# Mutations Facing an Arginine-Lined Strand: An Antibody Fv against a DUF1902 Protein

The most distinctive feature of this site is an arginine on a β-strand, with a second arginine two residues before it and an isoleucine two residues after. A binder here has to satisfy positive charge and greasy surface side by side. The target is a DUF1902 domain-containing protein from a Chloroflexota bacterium.

Target sequence: MIVLRLTCSLFWVDVRLREINGRWIASADTPNGPSLGLGERAIDAITGALEPFSSIADELISSLPAWGLDQA

The arginine is Arg18, its neighbours Arg16 and Ile20. The binder is an antibody Fv, with heavy-chain residues marked H: and light-chain residues L:, numbered sequentially along each chain. Residues without a prefix belong to the target.

Starting design: VH: EVQLQQSGGELAKPGASVKMSCKSSGYIYPGDFMHWAKQAAGAGLEWIGYINPELGFKAYNAAFKGKATLAADKSSSTAYMAAAALTSEDSAVYYCAREIFSEGTYWGQGTTLTVSS VL: DVLMTQAPLTLPVSLGDQASISCRSSQALLNANIRVDLEWYLQKPGQSPALLIYKASSRASGVPDRFSGSGSGTDFTLKISRVEAEDLGVYYCFQDRNGSQTFGGGTKLEIK

The predicted pose of the binder on its target:
Amino acid sequence: MIVLRLTCSLFWVDVRLREINGRWIASADTPNGPSLGLGERAIDAITGALEPFSSIADELISSLPAWGLDQA
Amino acid sequence: EVQLQQSGGELAKPGASVKMSCKSSGYIYPGDFMHWAKQAAGAGLEWIGYINPELGFKAYNAAFKGKATLAADKSSSTAYMAAAALTSEDSAVYYCAREIFSEGTYWGQGTTLTVSS
Amino acid sequence: DVLMTQAPLTLPVSLGDQASISCRSSQALLNANIRVDLEWYLQKPGQSPALLIYKASSRASGVPDRFSGSGSGTDFTLKISRVEAEDLGVYYCFQDRNGSQTFGGGTKLEIK
């Protein structure tokens, strides 16, 4: 499991990320509990998990480490 | 505070099967994973596998594929591990652990399995 | 397939000593700017393992500040600034990277 700290100007969110049987699951910590995302690529799972952050999700995603995750 | 209660110790004969349970207190969040680990007498911890109770996703240590089977019942907050074709090598304490995102991991008390001829 | 190697296997100490336990992975657990879920556990005699450190350096709730975790890449360290009797037991590192989950072999902290 990988833990990513995604940041924007206002706050940060920890996202847990795993691959299981060729699929990805991500879990973002929100004030209302964990938010899950699923996908065939890591970025798809992360994007889904960030749904509660809606308009700021793109800023959070832009803070991802430079390598690897969209390629998985 | 999360508490995990594991089922009682088991005595089994070679070739038998067993099924252990692990009941968690509190609400199971969709991102939570239930892990299982083996500790033979005098040995270290060996990871068996995990299951996400909400989504049913599972993964196993290759050494335990075909030996262990994981299941979960979300409505009762209970995870299960079954072990088949038992030998004396399977005698150990078996732990469950609940991994909670951002809170950490909580362990059950262990279930002792003794396989004897 | 990721191996976790701990050293030393046994660490005899006097109470009040500093202690340092290493954990080395066979593959890098970090890329730059990725936080790793490398964990440290203490198993006291006759008890279940209890979480001490997660994300390589974050103390779990209720863990005293004399425990500190550090490291990146393949090399990780748990330090205890002043060993107390309640710290005795076996320490394990644990990693969960990309479907590969492994405990280290353990380090027994005991009184000299």
């Amino acid at each position: 499991m990988i833990v990513l700290r995604l940041t924007c100007s206002l706050f940060w969110v920890d996202v847990r990320l795993r691959e299981i049987n060729g699929r990805w699951i991500a879990s973002a910590d929100t004030p209302n509990g964990p938010s899950l995302g699923l996908g065939e690529r890591a970025i798809d799972a992360i994007t889904g998990a960030l749904e509660p952050f809606s308009s700021i999700a793109d800023e959070l995603i832009s803070s991802l480490p430079a390598w690897g995750l969209d390629q998985a | 505070e999360v508490q995990l209660q594991q089922s009682g110790g088991e005595l089994a004969k070679p070739g038998a099967s067993v099924k252990m349970s692990c009941k968690s207190s509190g609400y199971i969040y969709p991102g939570d994973f239930m892990h299982w680990a083996k500790q033979a007498a005098g040995a270290g911890l060996e990871w068996i596998g995990y299951i996400n109770p909400e989504l049913g996703f599972k993964a196993y240590n290759a050494a335990f594929k075909g030996k262990a089977t994981l299941a979960a019942d979300k409505s009762s907050s209970t995870a299960y591990m079954a072990a088949a074709a038992l030998t004396s090598e399977d005698s150990a304490v078996y732990y469950c652990a609940r991994e909670i995102f951002s809170e950490g991991t909580y362990w059950g008390q262990g279930t002792t399995l003794t396989v004897s001829s | 397939d990721v191996l976790m190697t701990q050293a030393p296997l046994t660490l005899p100490v006097s109470l009040g000593d500093q202690a340092s336990i290493s954990c080395r992975s066979s593959q890098a657990l970090l890329n730059a700017n990725i936080r790793v879920d490398l964990e440290w556990y203490l198993q006291k005699p006759g008890q279940s393992p209890a979480l001490l450190i997660y994300k390589a350096s974050s103390r779990a709730s209720g863990v005293p500040d004399r425990f500190s975790g550090s490291g990146s890449g393949t090399d990780f360290t748990l330090k205890i600034s002043r060993v107390e009797a309640e710290d005795l037991g076996v320490y394990y590192c644990f990693q969960d990277r990309n479907g590969s989950q492994t405990f280290g072999g353990g380090t027994k902290l005991e009184i000299k």

Every structure and every binding outcome below is a computed prediction; nothing was measured.

## H:Phe101Tyr + L:Arg35Phe + L:Asp37Tyr + L:Asp96Glu

Problem: Is this candidate, with one mutation in CDR-H3, two in CDR-L1 and one in CDR-L3, worth synthesizing if the goal is binding predicted to be tighter than the starting design's?

Solution: Yes, likely worth it; predicted binding improves, and all four mutations carry forward. The starting design has no reliable modelled placement, so its old contacts cannot be read. In the new model, H:Tyr101 hydrogen-bonds to the backbone of Asp14 and lies against Arg16, Ala28, Asp29 and Pro34. L:Phe35 pairs backbone to backbone with Val3 and covers Val3 and Arg5. L:Tyr37 meets Met1 and hydrogen-bonds to Arg16, while L:Glu96 touches Met1 and forms a salt bridge with Arg18. Acid facing arginine probably helps, but the four contributions cannot be separated.

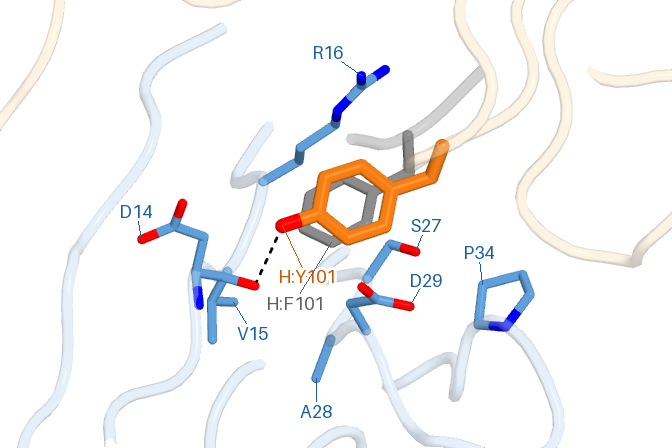
H:Phe101Tyr, with the old side chain gray, the new one orange and target residues including Asp14, Arg16, Asp29 and Pro34 blue. The close-ups each come from a single predicted structure, whose polar contacts are dashed; a bond that most other predictions lack is treated as absent in the text.

## L:Asn33Gly + L:Phe35Leu

Problem: Do these two CDR-L1 mutations make the binder stickier to the target, by prediction?

Solution: No, about equally sticky by prediction, so the best design so far stays. L:Asn33 bonds to Arg5 through both its backbone and its side chain, and rests on Pro65; L:Gly33 keeps only light contact with Val3, Leu4 and Pro65. L:Leu35 retains everything L:Phe35 had, presumably because it is still greasy. Nearby, L:Ile34 loses Leu4. These losses do not explain a flat result.

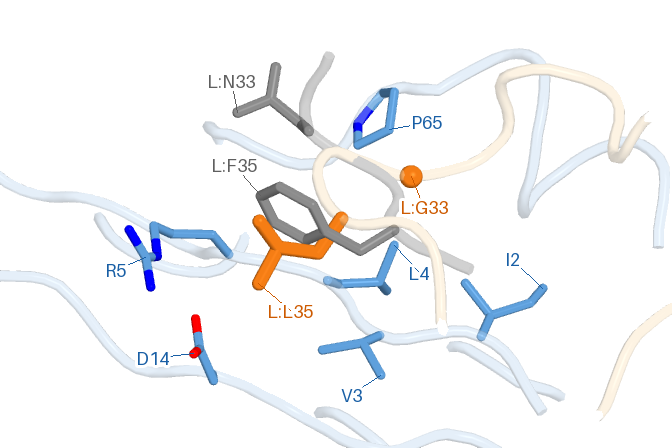
L:Asn33Gly and L:Phe35Leu near Val3, Leu4, Arg5 and Pro65.

## H:Glu99Trp + L:Leu30Thr + L:Phe35Thr + L:Arg97Phe

Problem: Determine whether predicted binding rises after these mutations in CDR-H3, CDR-L1 and CDR-L3.

Solution: No, it is predicted to fall, and by a large margin; the candidate is set aside. Before the change, H:Glu99 forms salt bridges with Arg16 and Arg18, L:Phe35 covers Val3 and Arg5, and L:Leu30 and L:Arg97 only graze Trp67 and Met1. The variant has no trustworthy placement, so its new contacts are unknown. Tryptophan cannot replace the acid's charge, a plausible cause of harm, though four mutations share the result.

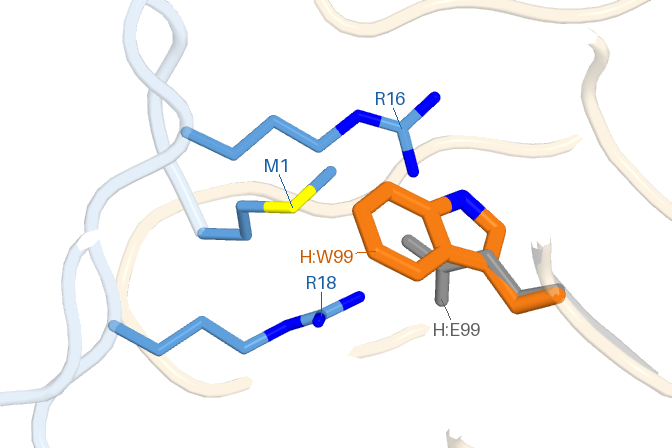
H:Glu99Trp laid onto the earlier design's pose, near Met1, Arg16 and Arg18.

## H:Ser102Gln + L:Phe35Gln + L:Tyr37His + L:Asn98Tyr

Problem: How would you describe the impact of this set, spread over CDR-H3, CDR-L1 and CDR-L3, on predicted binding?

Solution: Strongly negative, most likely, so none of it is kept. In the best design so far, H:Ser102 hydrogen-bonds to Asp29, L:Phe35 covers Val3 and Arg5, and L:Tyr37 contacts Met1 and Arg16. L:Asn98 has no lasting contact. The model cannot place the variant with confidence. Polar glutamine probably suits the greasy patch at Val3 less well than phenylalanine, but no single mutation can be blamed.

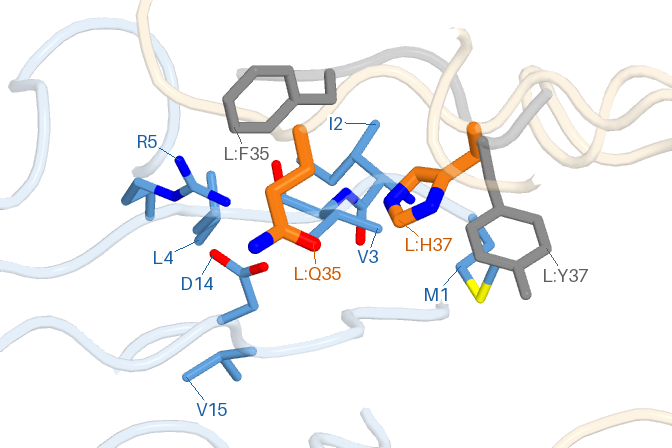
L:Phe35Gln and L:Tyr37His laid onto the earlier design's pose, near Met1, Val3 and Arg5.

## H:Gly31Val + H:Phe33Trp

Problem: Which better describes this CDR-H1 double mutant: a stronger predicted binder than the best design so far, or a weaker one?

Solution: A stronger binder, by prediction, and both mutations carry forward. H:Gly31 merely brushes Leu36, whereas H:Val31 sits against Ser27, Pro34 and Leu36. H:Phe33 already covers Arg18 and Ile20; H:Trp33 keeps both and reaches Ile25. The added greasy surface likely accounts for the gain, shared between the two positions in unknown proportion.

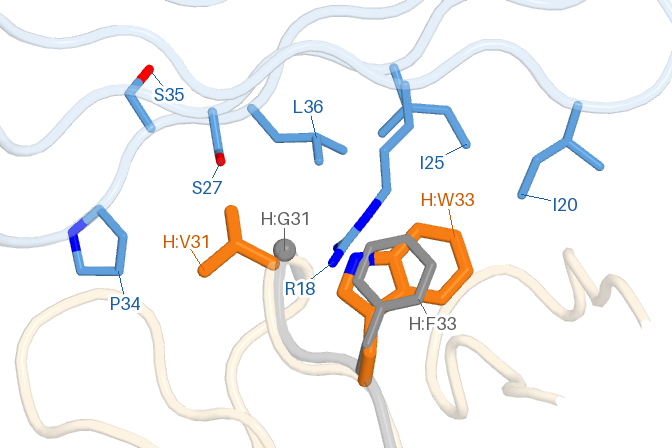
H:Gly31Val and H:Phe33Trp near Arg18, Ile20, Ile25, Pro34 and Leu36.

## H:Trp33Arg + L:Asn98Phe

Problem: Do these mutations, in CDR-H1 and CDR-L3, make the Fv a weaker predicted binder of the target?

Solution: Yes, much weaker by prediction; H:Trp33 and L:Asn98 stay. H:Trp33 covers Arg18, Ile20 and Ile25, while L:Asn98 has only slight contact with Met1 and Ile2. The variant's pose is too uncertain to read. An arginine introduced close to Arg18 would probably be repelled, but L:Asn98Phe may also contribute.

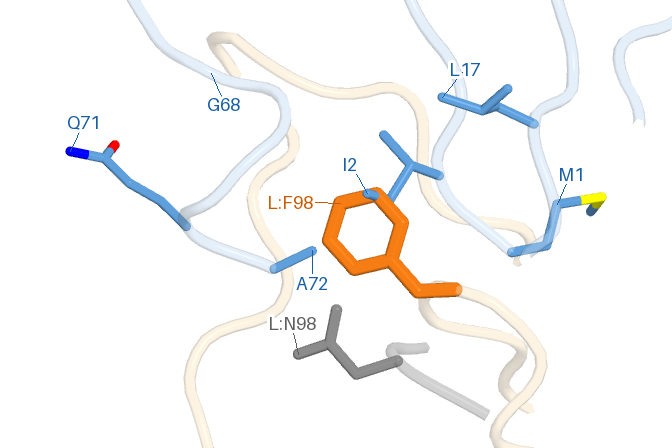
L:Asn98Phe laid onto the earlier design's pose, near Met1, Ile2 and Leu17.

## H:Tyr29Ser + H:Glu103Asp + L:Ile34Gly + L:Arg97Leu

Problem: Is this candidate, altered in CDR-H1, CDR-H3, CDR-L1 and CDR-L3, worth synthesizing in the expectation of tighter binding?

Solution: Probably not; predicted binding looks unchanged, and the best design so far stands. H:Tyr29 gives up a faint contact with Pro34, and H:Glu103 has no steady contact before or after. L:Ile34 loses its packing against Ile2 and Leu4 on becoming glycine. L:Leu97 grazes Met1 just as L:Arg97 did. Most of these side chains contribute little contact, which may be why little changes.

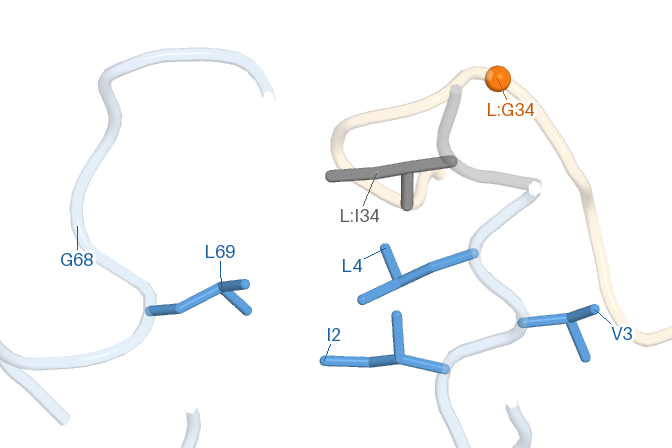
L:Ile34Gly near Ile2, Val3 and Leu4.

## L:Gln101Gly

Problem: Does this single CDR-L3 mutation make the binder stickier to the target, by prediction?

Solution: Yes, stickier by prediction, and L:Gly101 carries forward. Being alone, the mutation earns the credit, yet neither glutamine nor glycine touches the target steadily. Elsewhere, L:Leu30 now rests on Trp67 and L:Glu96 no longer lies against Met1. The contacts do not settle why predicted binding should improve.

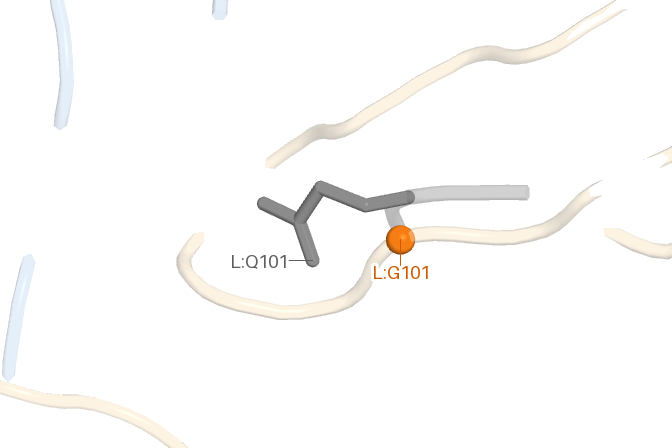
L:Gln101Gly, with no target residue close enough to be drawn.

## L:Leu30Val + L:Val36Pro

Problem: Determine whether predicted binding rises after these two CDR-L1 mutations.

Solution: No, it is predicted to stay flat, and neither is adopted. L:Leu30 covers Trp67, a contact that the shorter L:Val30 loses. L:Val36 has no steady partner, and L:Pro36 gains only a brush with Met1. L:Asn33 also drops Pro65. The edge of the site around Trp67 seems to matter little here.

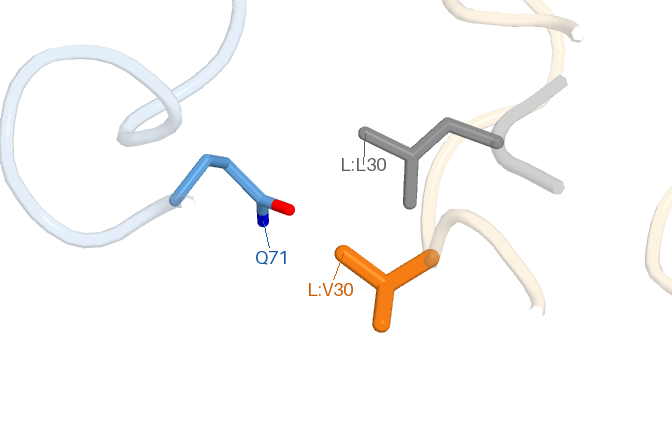
L:Leu30Val, with the old binder laid onto the new pose, near Gln71.

## H:Tyr50Leu + H:Tyr101Glu + L:Ile34Leu + L:Gly99Glu

Problem: How would you describe the impact of these mutations, in CDR-H2, CDR-H3, CDR-L1 and CDR-L3, on predicted binding?

Solution: Negligible, most likely; the best design so far is unchanged. H:Tyr50 covers Arg18 and Ile20, which H:Leu50 only skims. H:Tyr101 lies against Arg16, Asp29 and Pro34; H:Glu101 gives up Asp29 but forms a salt bridge with Arg16 and a hydrogen bond to Ser27. L:Leu34 keeps Ile2 and Leu4 but loses Pro65. L:Gly99 touches Glu19 and Ile20 lightly, whereas L:Glu99 packs against Ile20 and hydrogen-bonds to the backbone of Asn21. New polar contacts may offset the lost packing.

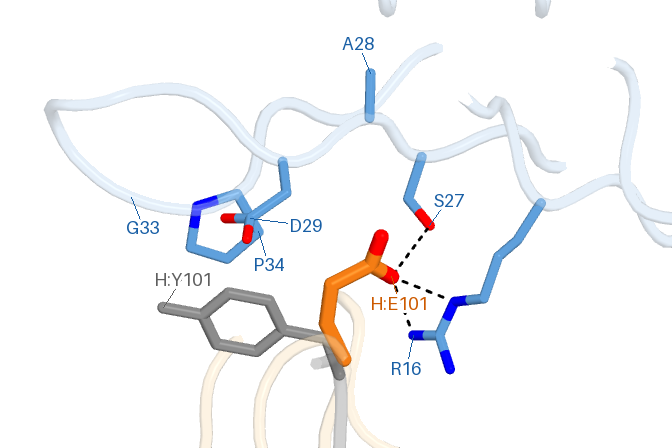
H:Tyr101Glu near Arg16, Ser27, Asp29 and Pro34.

## H:Phe57Arg + L:Tyr37Val

Problem: Which better describes this candidate, mutated in CDR-H2 and CDR-L1: a stronger predicted binder than the best design so far, or a weaker one?

Solution: A weaker one, by prediction, so both aromatics remain. H:Phe57 covers Ile20, Arg23 and Ile25; H:Arg57 loses Ile20 and puts positive charge close to Arg23, a likely penalty. L:Tyr37 touches Met1 and Val3, and L:Val37 keeps only Met1. H:Leu55 gains Ile25 and Leu38, while L:Leu30 leaves Trp67. The two mutations' shares remain unknown.

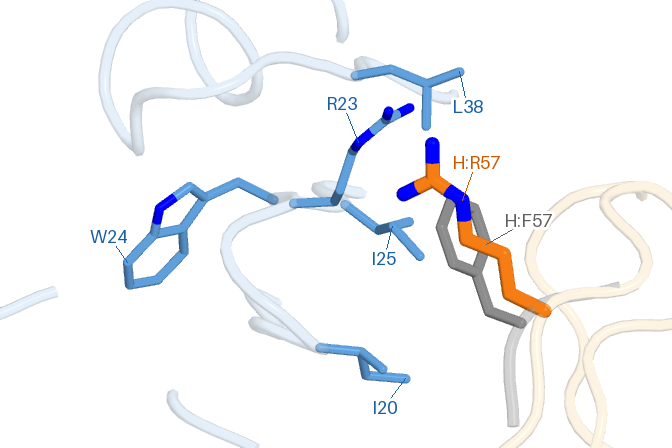
H:Phe57Arg near Ile20, Arg23, Ile25 and Leu38.

## H:Tyr29Ser + H:Lys58Ile + H:Ile100Gly + L:Arg97Leu

Problem: Do these mutations, one each in CDR-H1, CDR-H2, CDR-H3 and CDR-L3, make the Fv a weaker predicted binder of the target?

Solution: No, a stronger one by prediction, and all four carry forward. L:Arg97 skims Met1 and Ile2, while L:Leu97 settles against Met1, a greasy match that may help. H:Ile58 keeps a light touch on Ile20 but not Asn21, H:Gly100 newly grazes Arg16, and position H:29 stays out of contact. Elsewhere, H:Leu55 reaches Leu38, H:Tyr101 gains a backbone hydrogen bond to Arg16, and L:Tyr37 meets Arg16; H:Val31 loses Ser27, H:Trp33 loses Ile25 and L:Asn33 loses Pro65. No one mutation can claim the gain.

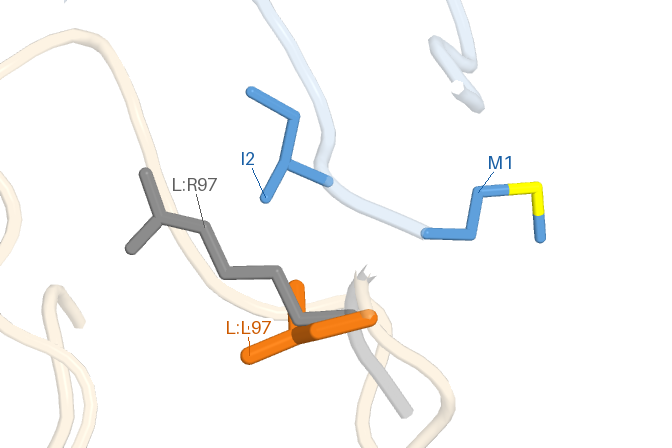
L:Arg97Leu near Met1 and Ile2.

## H:Tyr50Lys + H:Glu99Asp + L:Tyr37Val + L:Asn98Tyr

Problem: Is this candidate, changed in CDR-H2, CDR-H3, CDR-L1 and CDR-L3, worth synthesizing if the goal is a further predicted gain in binding?

Solution: No, it probably binds far worse, and the best design so far holds. There, H:Tyr50 covers Arg18 and Ile20, H:Glu99 forms a salt bridge with Arg18, and L:Tyr37 pairs with the backbone of Met1 while touching Met1, Val3 and Arg16. L:Asn98 only grazes Glu19. No dependable pose exists for the variant. Lysine near Arg18 brings like charges together, a probable cost, though the blame is shared.

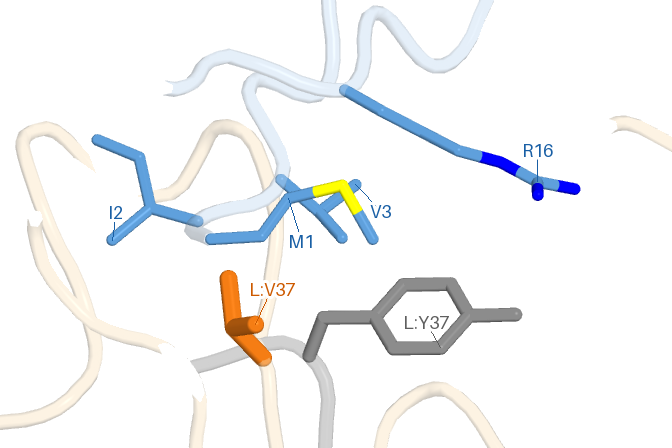
L:Tyr37Val laid onto the earlier design's pose, near Met1, Val3 and Arg16.

## H:Phe57His + H:Tyr101Phe + L:Leu97Phe + L:Asn98Ser

Problem: Does this set, in CDR-H2, CDR-H3 and CDR-L3, make the binder stickier to the target, by prediction?

Solution: No, less sticky by prediction, and nothing is kept. H:His57 holds Ile20 but loses Arg23 and Ile25, perhaps because it is smaller and more polar than phenylalanine. H:Phe101 keeps the backbone bond to Arg16 and even widens its packing, adding Arg16, Ser27, Ala28 and Gly33 to Asp29 and Pro34. L:Phe97 trades Met1 for Ile2, and L:Ser98 turns a light touch on Glu19 into a hydrogen bond. H:Trp33 regains Ile25, but H:Leu55 loses Leu38. The cause remains unassigned.

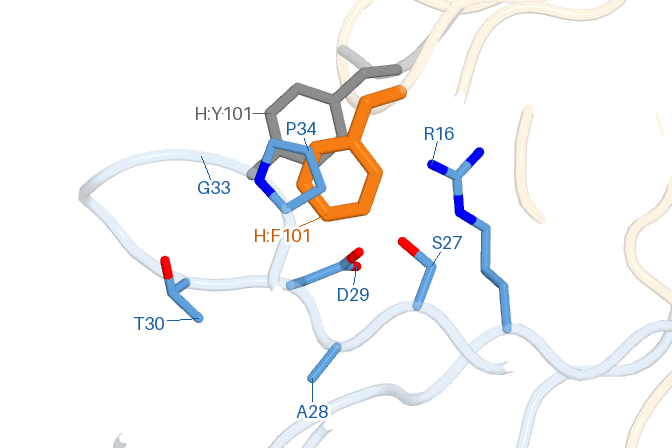
H:Tyr101Phe near Arg16, Ser27, Asp29 and Pro34.

## L:Asn31Leu + L:Ser57Thr

Problem: Determine whether predicted binding rises after these mutations in CDR-L1 and CDR-L2.

Solution: No, predicted binding stays flat, and the best design so far remains. L:Asn31 brushes Pro65; L:Leu31 packs against Pro65 and Trp67, as a greasy side chain might. Position L:57 has no steady contact either way. H:Tyr50 loses Arg18, which may cancel the new packing.

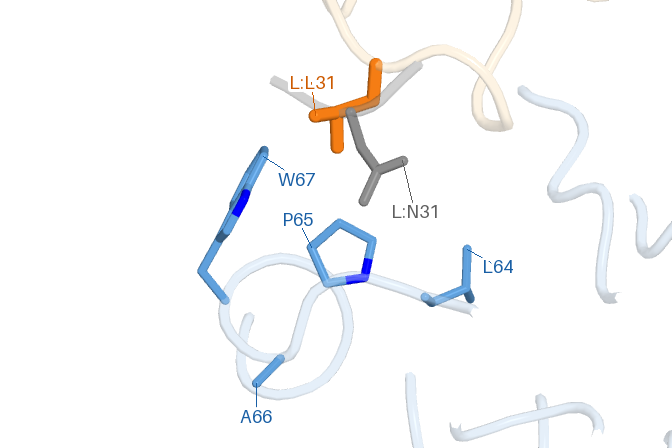
L:Asn31Leu near Leu64, Pro65 and Trp67.

## L:Ile34Val

Problem: How would you describe the impact of this single CDR-L1 mutation on predicted binding?

Solution: Negligible, most likely, so L:Ile34 stays. Both side chains rest on Leu4, and valine is only slightly smaller and equally greasy, which fits the flat prediction. H:Tyr50 loses its contact with Arg18, without a visible cost.

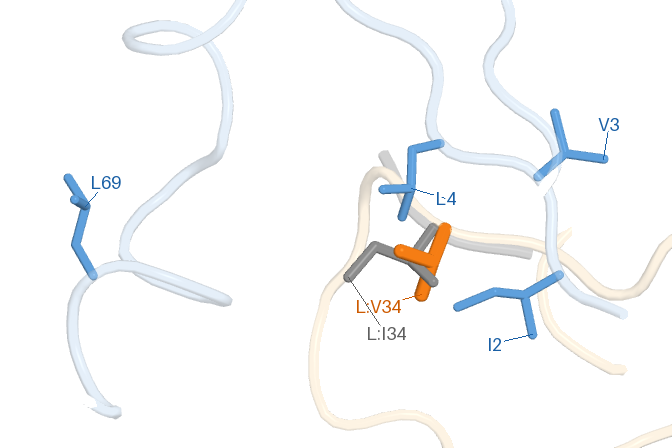
L:Ile34Val near Ile2, Val3 and Leu4.

## H:Trp33Tyr + H:Gly56Leu + L:Phe35Lys + L:Asn98His

Problem: Which better describes this candidate, mutated in CDR-H1, CDR-H2, CDR-L1 and CDR-L3: a stronger predicted binder than the best design so far, or a weaker one?

Solution: A weaker one, by prediction, and it is not adopted. H:Tyr33 keeps Arg18 but loses Ile20. L:Lys35 retains the backbone pairing with Val3 but not the packing on Val3 and Arg5; its positive charge probably sits poorly beside that arginine. H:Leu56, like glycine, finds no steady contact. L:His98 gains a hydrogen bond to Glu19, and H:Leu55 loses Leu38. The predicted drop belongs to the set.

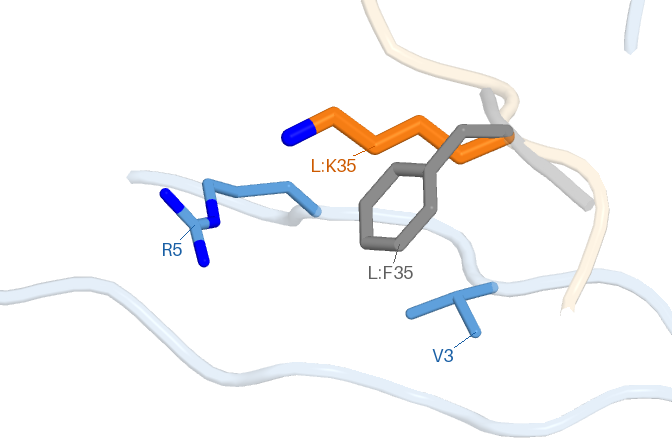
L:Phe35Lys near Val3 and Arg5.

## The Best Design Overall

The best design overall is the candidate that introduced H:Tyr29Ser, H:Lys58Ile, H:Ile100Gly and L:Arg97Leu, on top of the gains before it. It is predicted to bind far better than the starting design, though its modelled interface is only moderately certain.

Final design: VH: EVQLQQSGGELAKPGASVKMSCKSSGYISPVDWMHWAKQAAGAGLEWIGYINPELGFIAYNAAFKGKATLAADKSSSTAYMAAAALTSEDSAVYYCAREGYSEGTYWGQGTTLTVSS VL: DVLMTQAPLTLPVSLGDQASISCRSSQALLNANIFVYLEWYLQKPGQSPALLIYKASSRASGVPDRFSGSGSGTDFTLKISRVEAEDLGVYYCFQELNGSGTFGGGTKLEIK

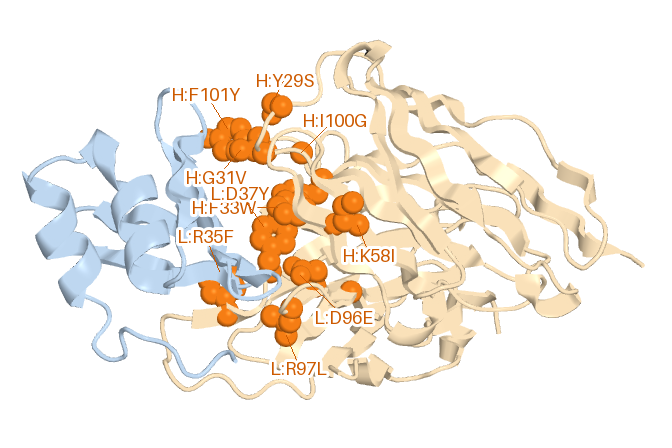
The whole final complex, with the target pale blue, the binder pale orange and side chains that differ from the start shown as orange spheres.

## What This Target Wants from a Binder

The predictions favor greasy and aromatic side chains over the strands, with acids placed to meet the arginines. On the heavy chain, H:Trp33 and H:Phe57 cover Ile20 beside Arg18 and Arg23. Every replacement of either came in a candidate predicted to be weaker, with arginine at H:33 in one of the worst, though always alongside other mutations. H:Val31 suits Pro34 and Leu36. H:Tyr50 seems replaceable by leucine, but lysine appeared in a set predicted to be far weaker.

Acid belongs opposite Arg18. H:Glu99 fills that role, and both tryptophan and the shorter aspartate came with large predicted losses, in mixed sets. L:Glu96 also pairs with Arg18, but was not varied after it was introduced.

On the light chain, position L:35 wants a greasy side chain over Val3 and Arg5: leucine was tolerated, while threonine, glutamine and lysine all came in candidates predicted to be weaker. L:Tyr37, against Met1 and Arg16, is best left aromatic, since histidine and valine appeared only in sets with predicted losses. L:Ile34 tolerates valine, and apparently leucine or glycine. L:Leu97 suits Met1, and L:Gly101 is predicted to help for reasons the contacts do not show.

What the predictions advise avoiding is extra positive charge near Arg5, Arg18 or Arg23, and polar side chains where the strands are greasy. Replacing L:Asn98 also looks risky: each attempt accompanied a predicted loss, even when it gained a hydrogen bond, but none was tested alone.